Engineer: An arginine on a loop of our target, ketosteroid isomerase from Mesorhizobium, meets both CDR1 and CDR3 of the starting nanobody.

The target is: MCEASPDLPELYAENTSVVHPFDPLKRPELVGREALRRHFGAMKGTPTIRLEPTNIHVHETADPEVIVAEFSYAGHVIESGEAVSYPCIFVMRVRNGEIVESRDYVDHVGSAEARGMLSDLMEKIRQKRLTSSANAG

The nanobody is: QVQLQESGGGLVQAGGSLRLSCAASGSISDFDDIGWYRQAPGKQRELVAVISSGGANYADSVKGRFTISRDNAKNTVYLQMDSLRPEDTAVYYCNALGGYSPFRFYWGQGTQVTVSS

A model of the two together, with the target as the first chain:
């Protein structure tokens, strides 16, 4: 979804942990339901894209608490009608009906491209690499 | 929708000081980072200073002369620019990063800083 739903953080345990291992900006772990609420809801804007999960395949693992969900976010750019799709894999630990840990493998580049933010993303990656090199040197 | 509003730009003589402000319409503690970039005519936009949970980082060209700070109560980030030089002349932009999926990049409109000799 382009915007976090008010109900999305409620799927997660209060002391949950979410990481994005493919995040090109290497941002830190989201710890706790409140952190999720802030990152998904506090920065609302007018929706420019309409997406929903599609082609969902859920795989059980040898650990009964751990599942792997494969799916795509798919839909369209609202103004142009242009079709959009990008894949995701979430590796989640579920306990008592709540997500207590999640590793969200997202096509961050595809998402940024679909939202017209690819140039902004590339610039931020470049700036973070220059800052990291300066700090290391 | 989050908006960033810069202020404090202007004309100043070399060796002088200016303080830029970037006021956010939402809580600045919700951003992963927030800071300042600048663009001079004919040049690419470059990082000046950024503040995050890990502290402040500066471009080498401004280290020791510029200081970034924030006031969470006022939802404002400041850039104190001291010992200004003509080469600091540029449009200065506030920038913030938020969100994970999707990424959300916010840019202010820019404020002109002109340093005369």
């Amino acid at each position: 979804m382009c915007e976090a739903s008010p109900d999305l953080p409620e799927l997660y345990a209060e002391n949950t942990s979410v990481v994005h291992p493919f995040d090109p900006l290497k941002r830190p772990e989201l710890v706790g339901r409140e952190a999720l609420r802030r990152h998904f809801g506090a920065m609302k804007g007018t929706p420019t894209i309409r997406l929903e999960p599609t082609n969902i395949h859920v795989h059980e693992t040898a650990d009964p608490e751990v599942i792997v969900a494969e799916f795509s976010y798919a839909g369209h750019v609202i103004e142009s009608g242009e079709a959009v799709s990008y894949p995701c894999i979430f590796v989640m630990r579920v306990r008592n009906g709540e997500i207590v840990e999640s590793r969200d493998y997202v096509d961050h580049v595809g998402s940024a491209e679909a939202r017209g933010m690819l140039s902004d993303l590339m610039e931020k990656i470049r700036q973070k690499r220059l800052t990291s090199s300066a700090n290391a040197g | 929708q989050v908006q960033l509003q810069e202020s404090g730009g202007g004309l100043v003589q070399a060796g002088g000081s200016l303080r830029l402000s970037c006021a956010a319409s939402g809580s600045i503690s919700d951003f992963d980072d927030i800071g300042w970039y600048r663009q001079a005519p004919g040049k690419q936009r470059e990082l000046v200073a950024v503040i995050s949970s890990g502290g402040a980082n500066y471009a080498d060209s401004v280290k020791g002369r510029f200081t970034i700070s924030r006031d969470n109560a006022k939802n404002t980030v400041y850039l104190q620019m001291d010992s200004l030089r003509p080469e600091d002349t540029a449009v200065y932009y506030c920038n913030a990063l938020g969100g994970y999926s999707p990424f959300r990049f916010y840019w202010g409109q820019g404020t002109q800083v002109t340093v005369s000799s």

Analyst: That is target R27, numbering each chain sequentially rather than by an antibody scheme. The structures are modelled and the binding effects predicted from them, not measured.

Engineer: Binder D33 forms a salt bridge with target K124, and P102 rests against target R115. Does D33L with P102K weaken the interaction?

Analyst: Yes, it is predicted to weaken, so the starting design stays. The mutant has no reliable placement. Losing the bridge or putting lysine near arginine could each be responsible.

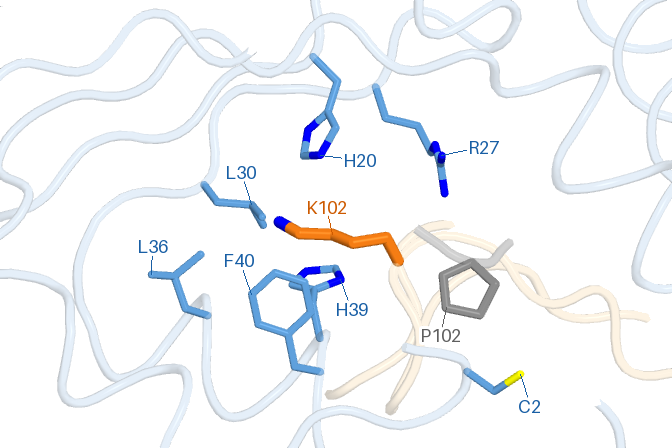
P102K is overlaid on the earlier pose near target H20, R27 and H39, with the old side chain gray, the new one orange and target residues blue. The close-ups each come from a single predicted structure, whose polar contacts are dashed; the discussion ignores those that don't recur across predictions.

Engineer: Binder D30 lies against target R38 and A42. Tell me whether D30G improves affinity.

Analyst: Yes, predicted affinity improves, and this becomes the working design. The G30 backbone hydrogen-bonds to target H39, perhaps because glycine lets CDR1 settle closer.

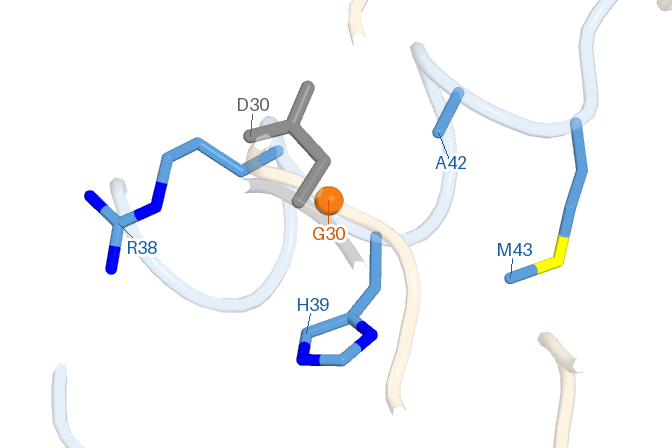
D30G is shown with target R38, H39, A42 and M43.

Engineer: Binder Y100 touches target H20, R27 and L30, while R104 touches target M43 near R115. Explain whether Y100R with R104W gains or loses affinity.

Analyst: It gains predicted affinity, and both are kept. R100 retains tyrosine's contacts and adds target H39. W104 reaches target T48, I49, R115 and M117, while binder F103 shifts toward target A112 and R115. Relieving repulsion with target R115 may help, though R100 brings its own charge near target R27, and neither substitution is isolated.

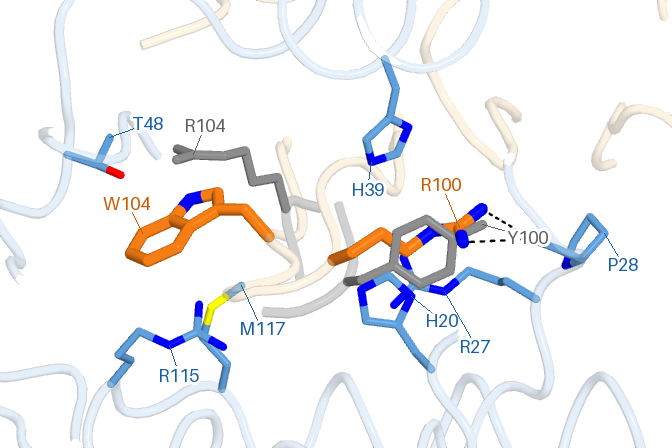
Y100R and R104W are shown with target H20, R27, T48 and R115.

Engineer: Binder F105 covers target M117, D120, L121 and K124, and Y106 meets target M43. Does F105W with Y106R strengthen or weaken the complex?

Analyst: It greatly weakens the modelled complex and is dropped. No dependable structure emerges. Tryptophan may crowd the helix, or the target's basic residues may repel arginine.

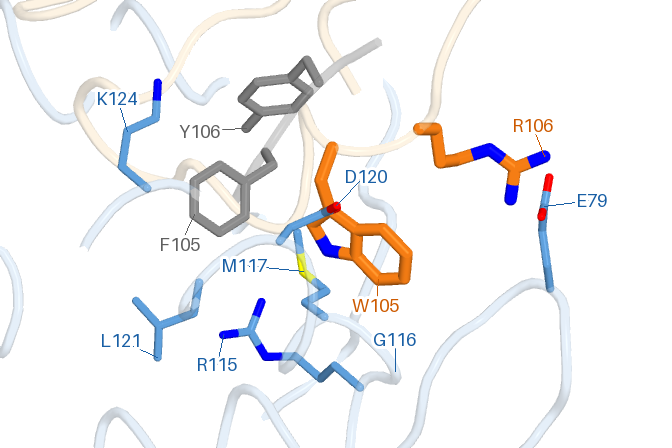
F105W and Y106R are overlaid on the earlier pose near target R115, M117 and K124.

Engineer: Binder D32 pairs with target R27, and F103 contacts target H108, A112 and L121. What does D32A with F103Y do to affinity?

Analyst: It sharply lowers predicted affinity, so neither is kept. The binding geometry is uncertain, but alanine cannot make the salt bridge, and tyrosine's hydroxyl may be costly to bury.

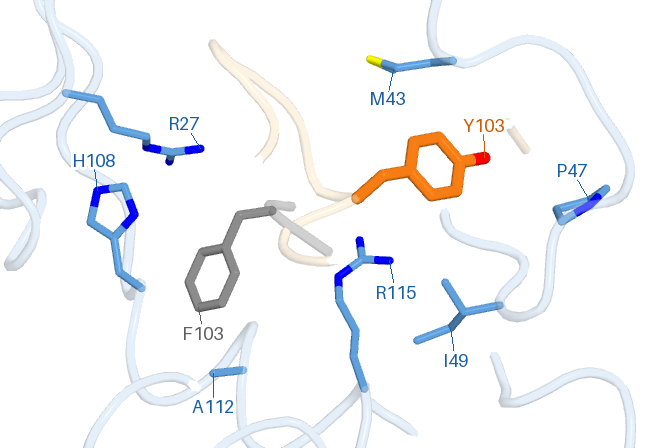
F103Y is shown with target H108, A112 and R115.

Engineer: Binder G98 only grazes target R27 and M43. Is G98D neutral for binding?

Analyst: No, it is predicted to be very detrimental, and glycine stays. The mutant cannot be placed with confidence. Such faint contacts don't explain the loss; the loop may need glycine's small size or backbone freedom.

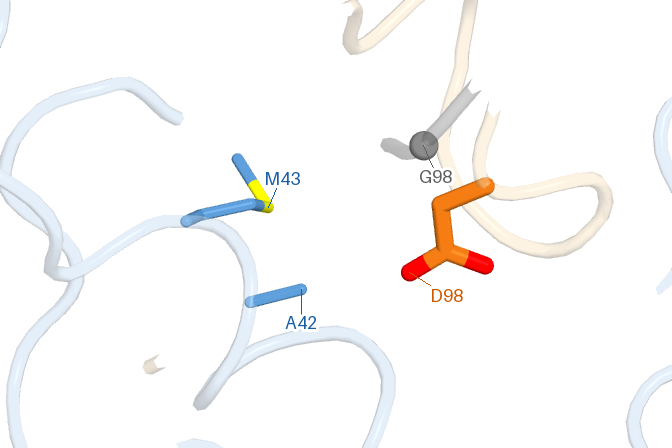
G98D is shown with target A42 and M43.

Engineer: Binder F31 brushes target A42 and M43, beside the bridge from D32 to target R27. Does F31L with D32T weaken the interaction?

Analyst: Yes, severely in the prediction, so both are discarded. No convincing arrangement appears. Both mutants lacking D32 fare badly, suggesting that its charge matters, although each carries another substitution.

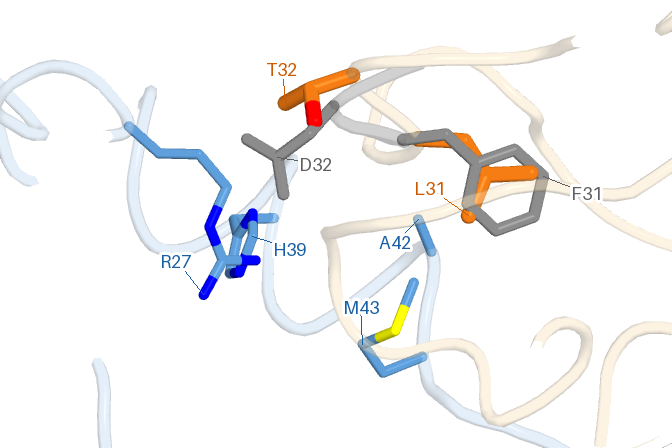
F31L and D32T are overlaid on the earlier pose near target R27, A42 and M43.

Engineer: Binder S29 skims target R38, and R100 lies against target H20, R27, L30 and H39. Tell me whether S29D with R100W improves affinity.

Analyst: No, predicted affinity is steady, and the working design stands. D29 leans on target R38, while W100 reaches target V18 and V19 and hydrogen-bonds to H20. These gains may merely offset losing arginine's bond to the target P28 backbone.

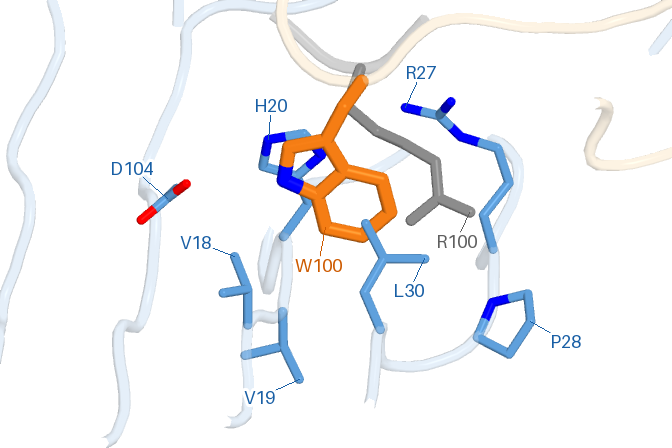
R100W is shown with target V18, V19, H20 and P28.

Engineer: Binder R100 has that bond to target P28, and P102 touches target L51 and R115. Explain whether R100A with P102D gains or loses affinity.

Analyst: It loses predicted affinity and is set aside. D102 forms a salt bridge with target R115, but A100 keeps only target H20 and R27, and binder D32 trades target R27 for K128. The new charge pairs probably cannot repay the lost packing and hydrogen bonds.

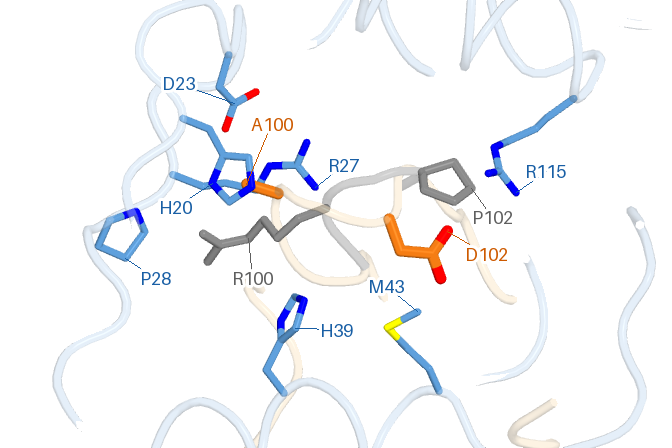
R100A and P102D are shown with target H20, R27 and R115.

Engineer: Binder S101 sits against target V106. Does S101D strengthen or weaken the complex?

Analyst: Neither, by the prediction, so serine stays. Aspartate still touches target V106, apparently finding room but no partner to reward its charge.

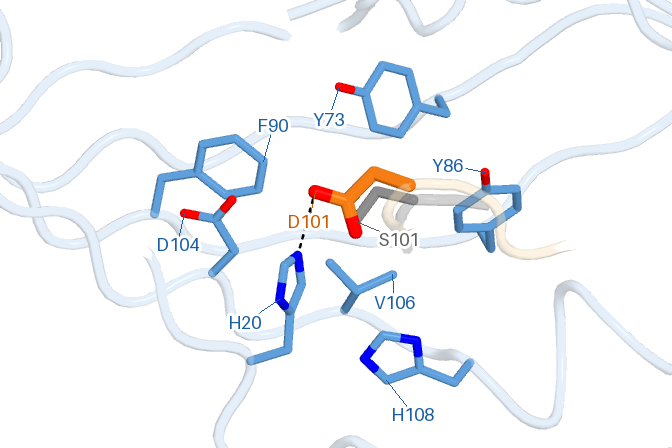
S101D is shown with target Y86, V106 and H108.

Engineer: Binder F31 lightly contacts target A42 and M43, and P102 meets target L51 and R115. What does F31M with P102R do to affinity?

Analyst: It lowers computed affinity steeply, and neither is retained. There is no trustworthy pose. As with lysine, repulsion from target R115 is plausible, but both mutants replacing binder F31 also suffer, so the cause is unresolved.

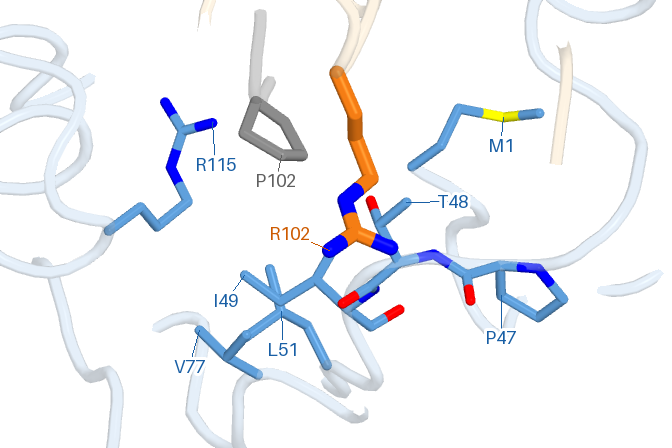
P102R is overlaid on the earlier pose near target I49, L51 and R115.

Engineer: The backbone of binder G99 hydrogen-bonds to target R27. Is G99L neutral?

Analyst: No, it is expected to harm binding greatly, so G99 remains. The mutant's position is unresolved. Leucine may crowd the site or distort the turn presenting that backbone.

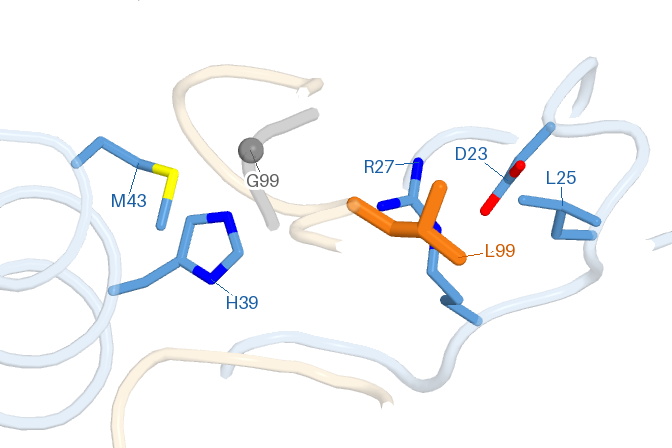
G99L is overlaid on the earlier pose near target L25, R27 and H39.

Engineer: Back at binder S101, against target V106, does S101G weaken the interaction?

Analyst: No, the predicted interaction is essentially unaffected, and serine is retained. Glycine makes a backbone hydrogen bond to target H108. Together with S101D, this suggests that the serine side chain contributes little.

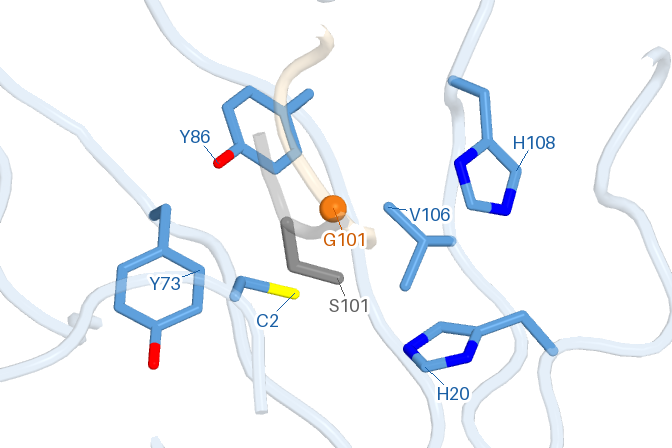
S101G is shown with target Y86, V106 and H108.

Engineer: Binder R100 spans target H20, R27, L30 and H39, and W104 spans target T48, I49, R115 and M117. Tell me whether R100F with W104L improves affinity.

Analyst: No, computed affinity holds, and the working design is unchanged. F100 covers the same patch plus target D23, while L104 meets target M43. Position 100 seems to value bulk over charge, and 104 may accept different hydrophobic shapes.

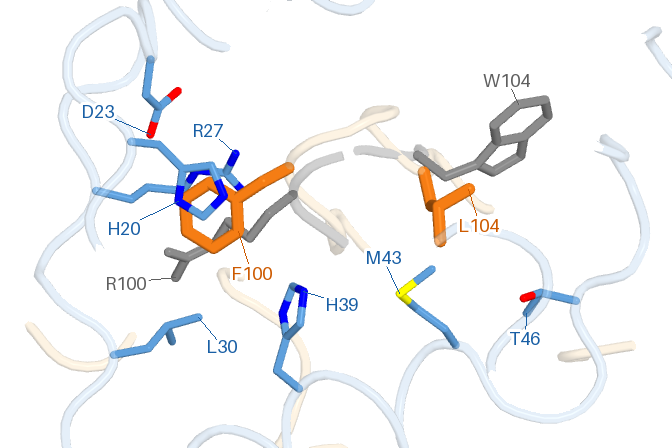
R100F and W104L are shown with target H20, D23, R27 and M43.

Engineer: Binder S27 hardly reaches target A42, and F105 lies along target M117, D120, L121 and K124. Explain whether S27P with F105L gains or loses affinity.

Analyst: It gains predicted affinity, and both join the working design. P27 rests on target A42, L105 keeps target D120 and K124, and binder N95 gains a hydrogen bond to that lysine, though W104 leaves target T48 and I49. Proline may steady CDR1, or leucine may fit the helix better.

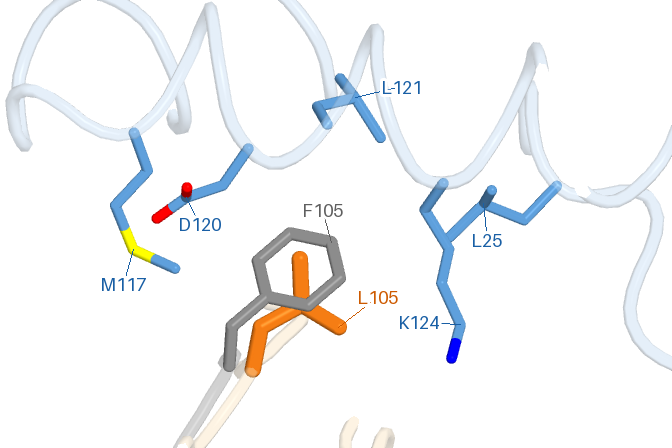
F105L is shown with target M117, D120, L121 and K124.

Engineer: Binder S29 grazes target R38, and P102 contacts target L51 and R115. Does S29T with P102V strengthen or weaken the complex?

Analyst: It strengthens the modelled complex, and both carry forward. Their own partners are unchanged, but binder S101 and F103 gain backbone hydrogen bonds to target Y86 and S111, respectively. Valine may free the backbone while preserving nonpolar contact, though threonine could contribute.

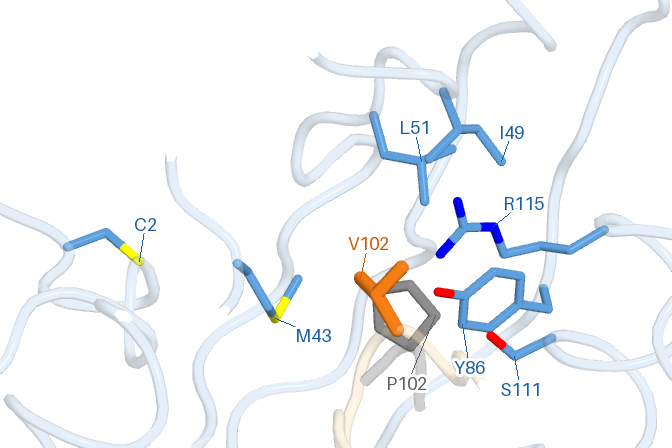
P102V is shown with target L51, Y86, S111 and R115.

Engineer: Binder F103 nestles among target S111, A112, M117 and L121, and L105 touches target D120 and K124. Is F103A with L105M neutral?

Analyst: No, predicted binding falls heavily, and both are rejected. M105 keeps leucine's partners, whereas A103 retains only a backbone bond to target R115. Losing the ring is the likelier cause, though it is not tested alone.

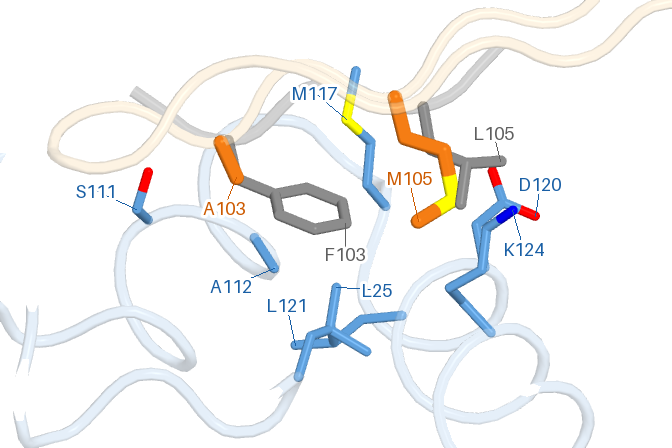
F103A and L105M are shown with target A112, M117, L121 and K124.

Engineer: Which design comes out best overall?

Analyst: The one carrying S27P, S29T, D30G, Y100R, P102V, R104W and F105L. Its interface is confidently modelled, and it is predicted to bind far better than the start.

Its sequence is: QVQLQESGGGLVQAGGSLRLSCAASGPITGFDDIGWYRQAPGKQRELVAVISSGGANYADSVKGRFTISRDNAKNTVYLQMDSLRPEDTAVYYCNALGGRSVFWLYWGQGTQVTVSS

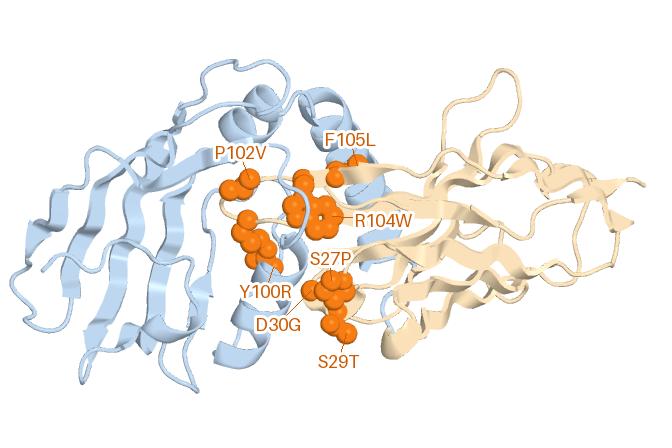
The final complex shows the target in pale blue and the binder in pale orange, with side chains that differ from the start as orange spheres.

Engineer: What does this target want from a binder?

Analyst: The predictions favor aspartates at binder positions 32 and 33, facing target R27 and K124, and glycines at 98 and 99. Glycine also helps at 30, where the backbone meets target H39.

Mostly from paired substitutions, they favor a large side chain at 100 against target H20, L30 and H39, and phenylalanine at 103 against target A112, M117 and L121. Around these, they support proline at 27, valine at 102, a hydrophobic residue at 104 and leucine at 105, while 101 is tolerant.

They argue against replacing either CDR3 glycine and, less certainly, against removing those aspartates or F31, shrinking 100 or 103 to alanine, enlarging 105 to tryptophan, or putting charge at 102 or arginine at 106.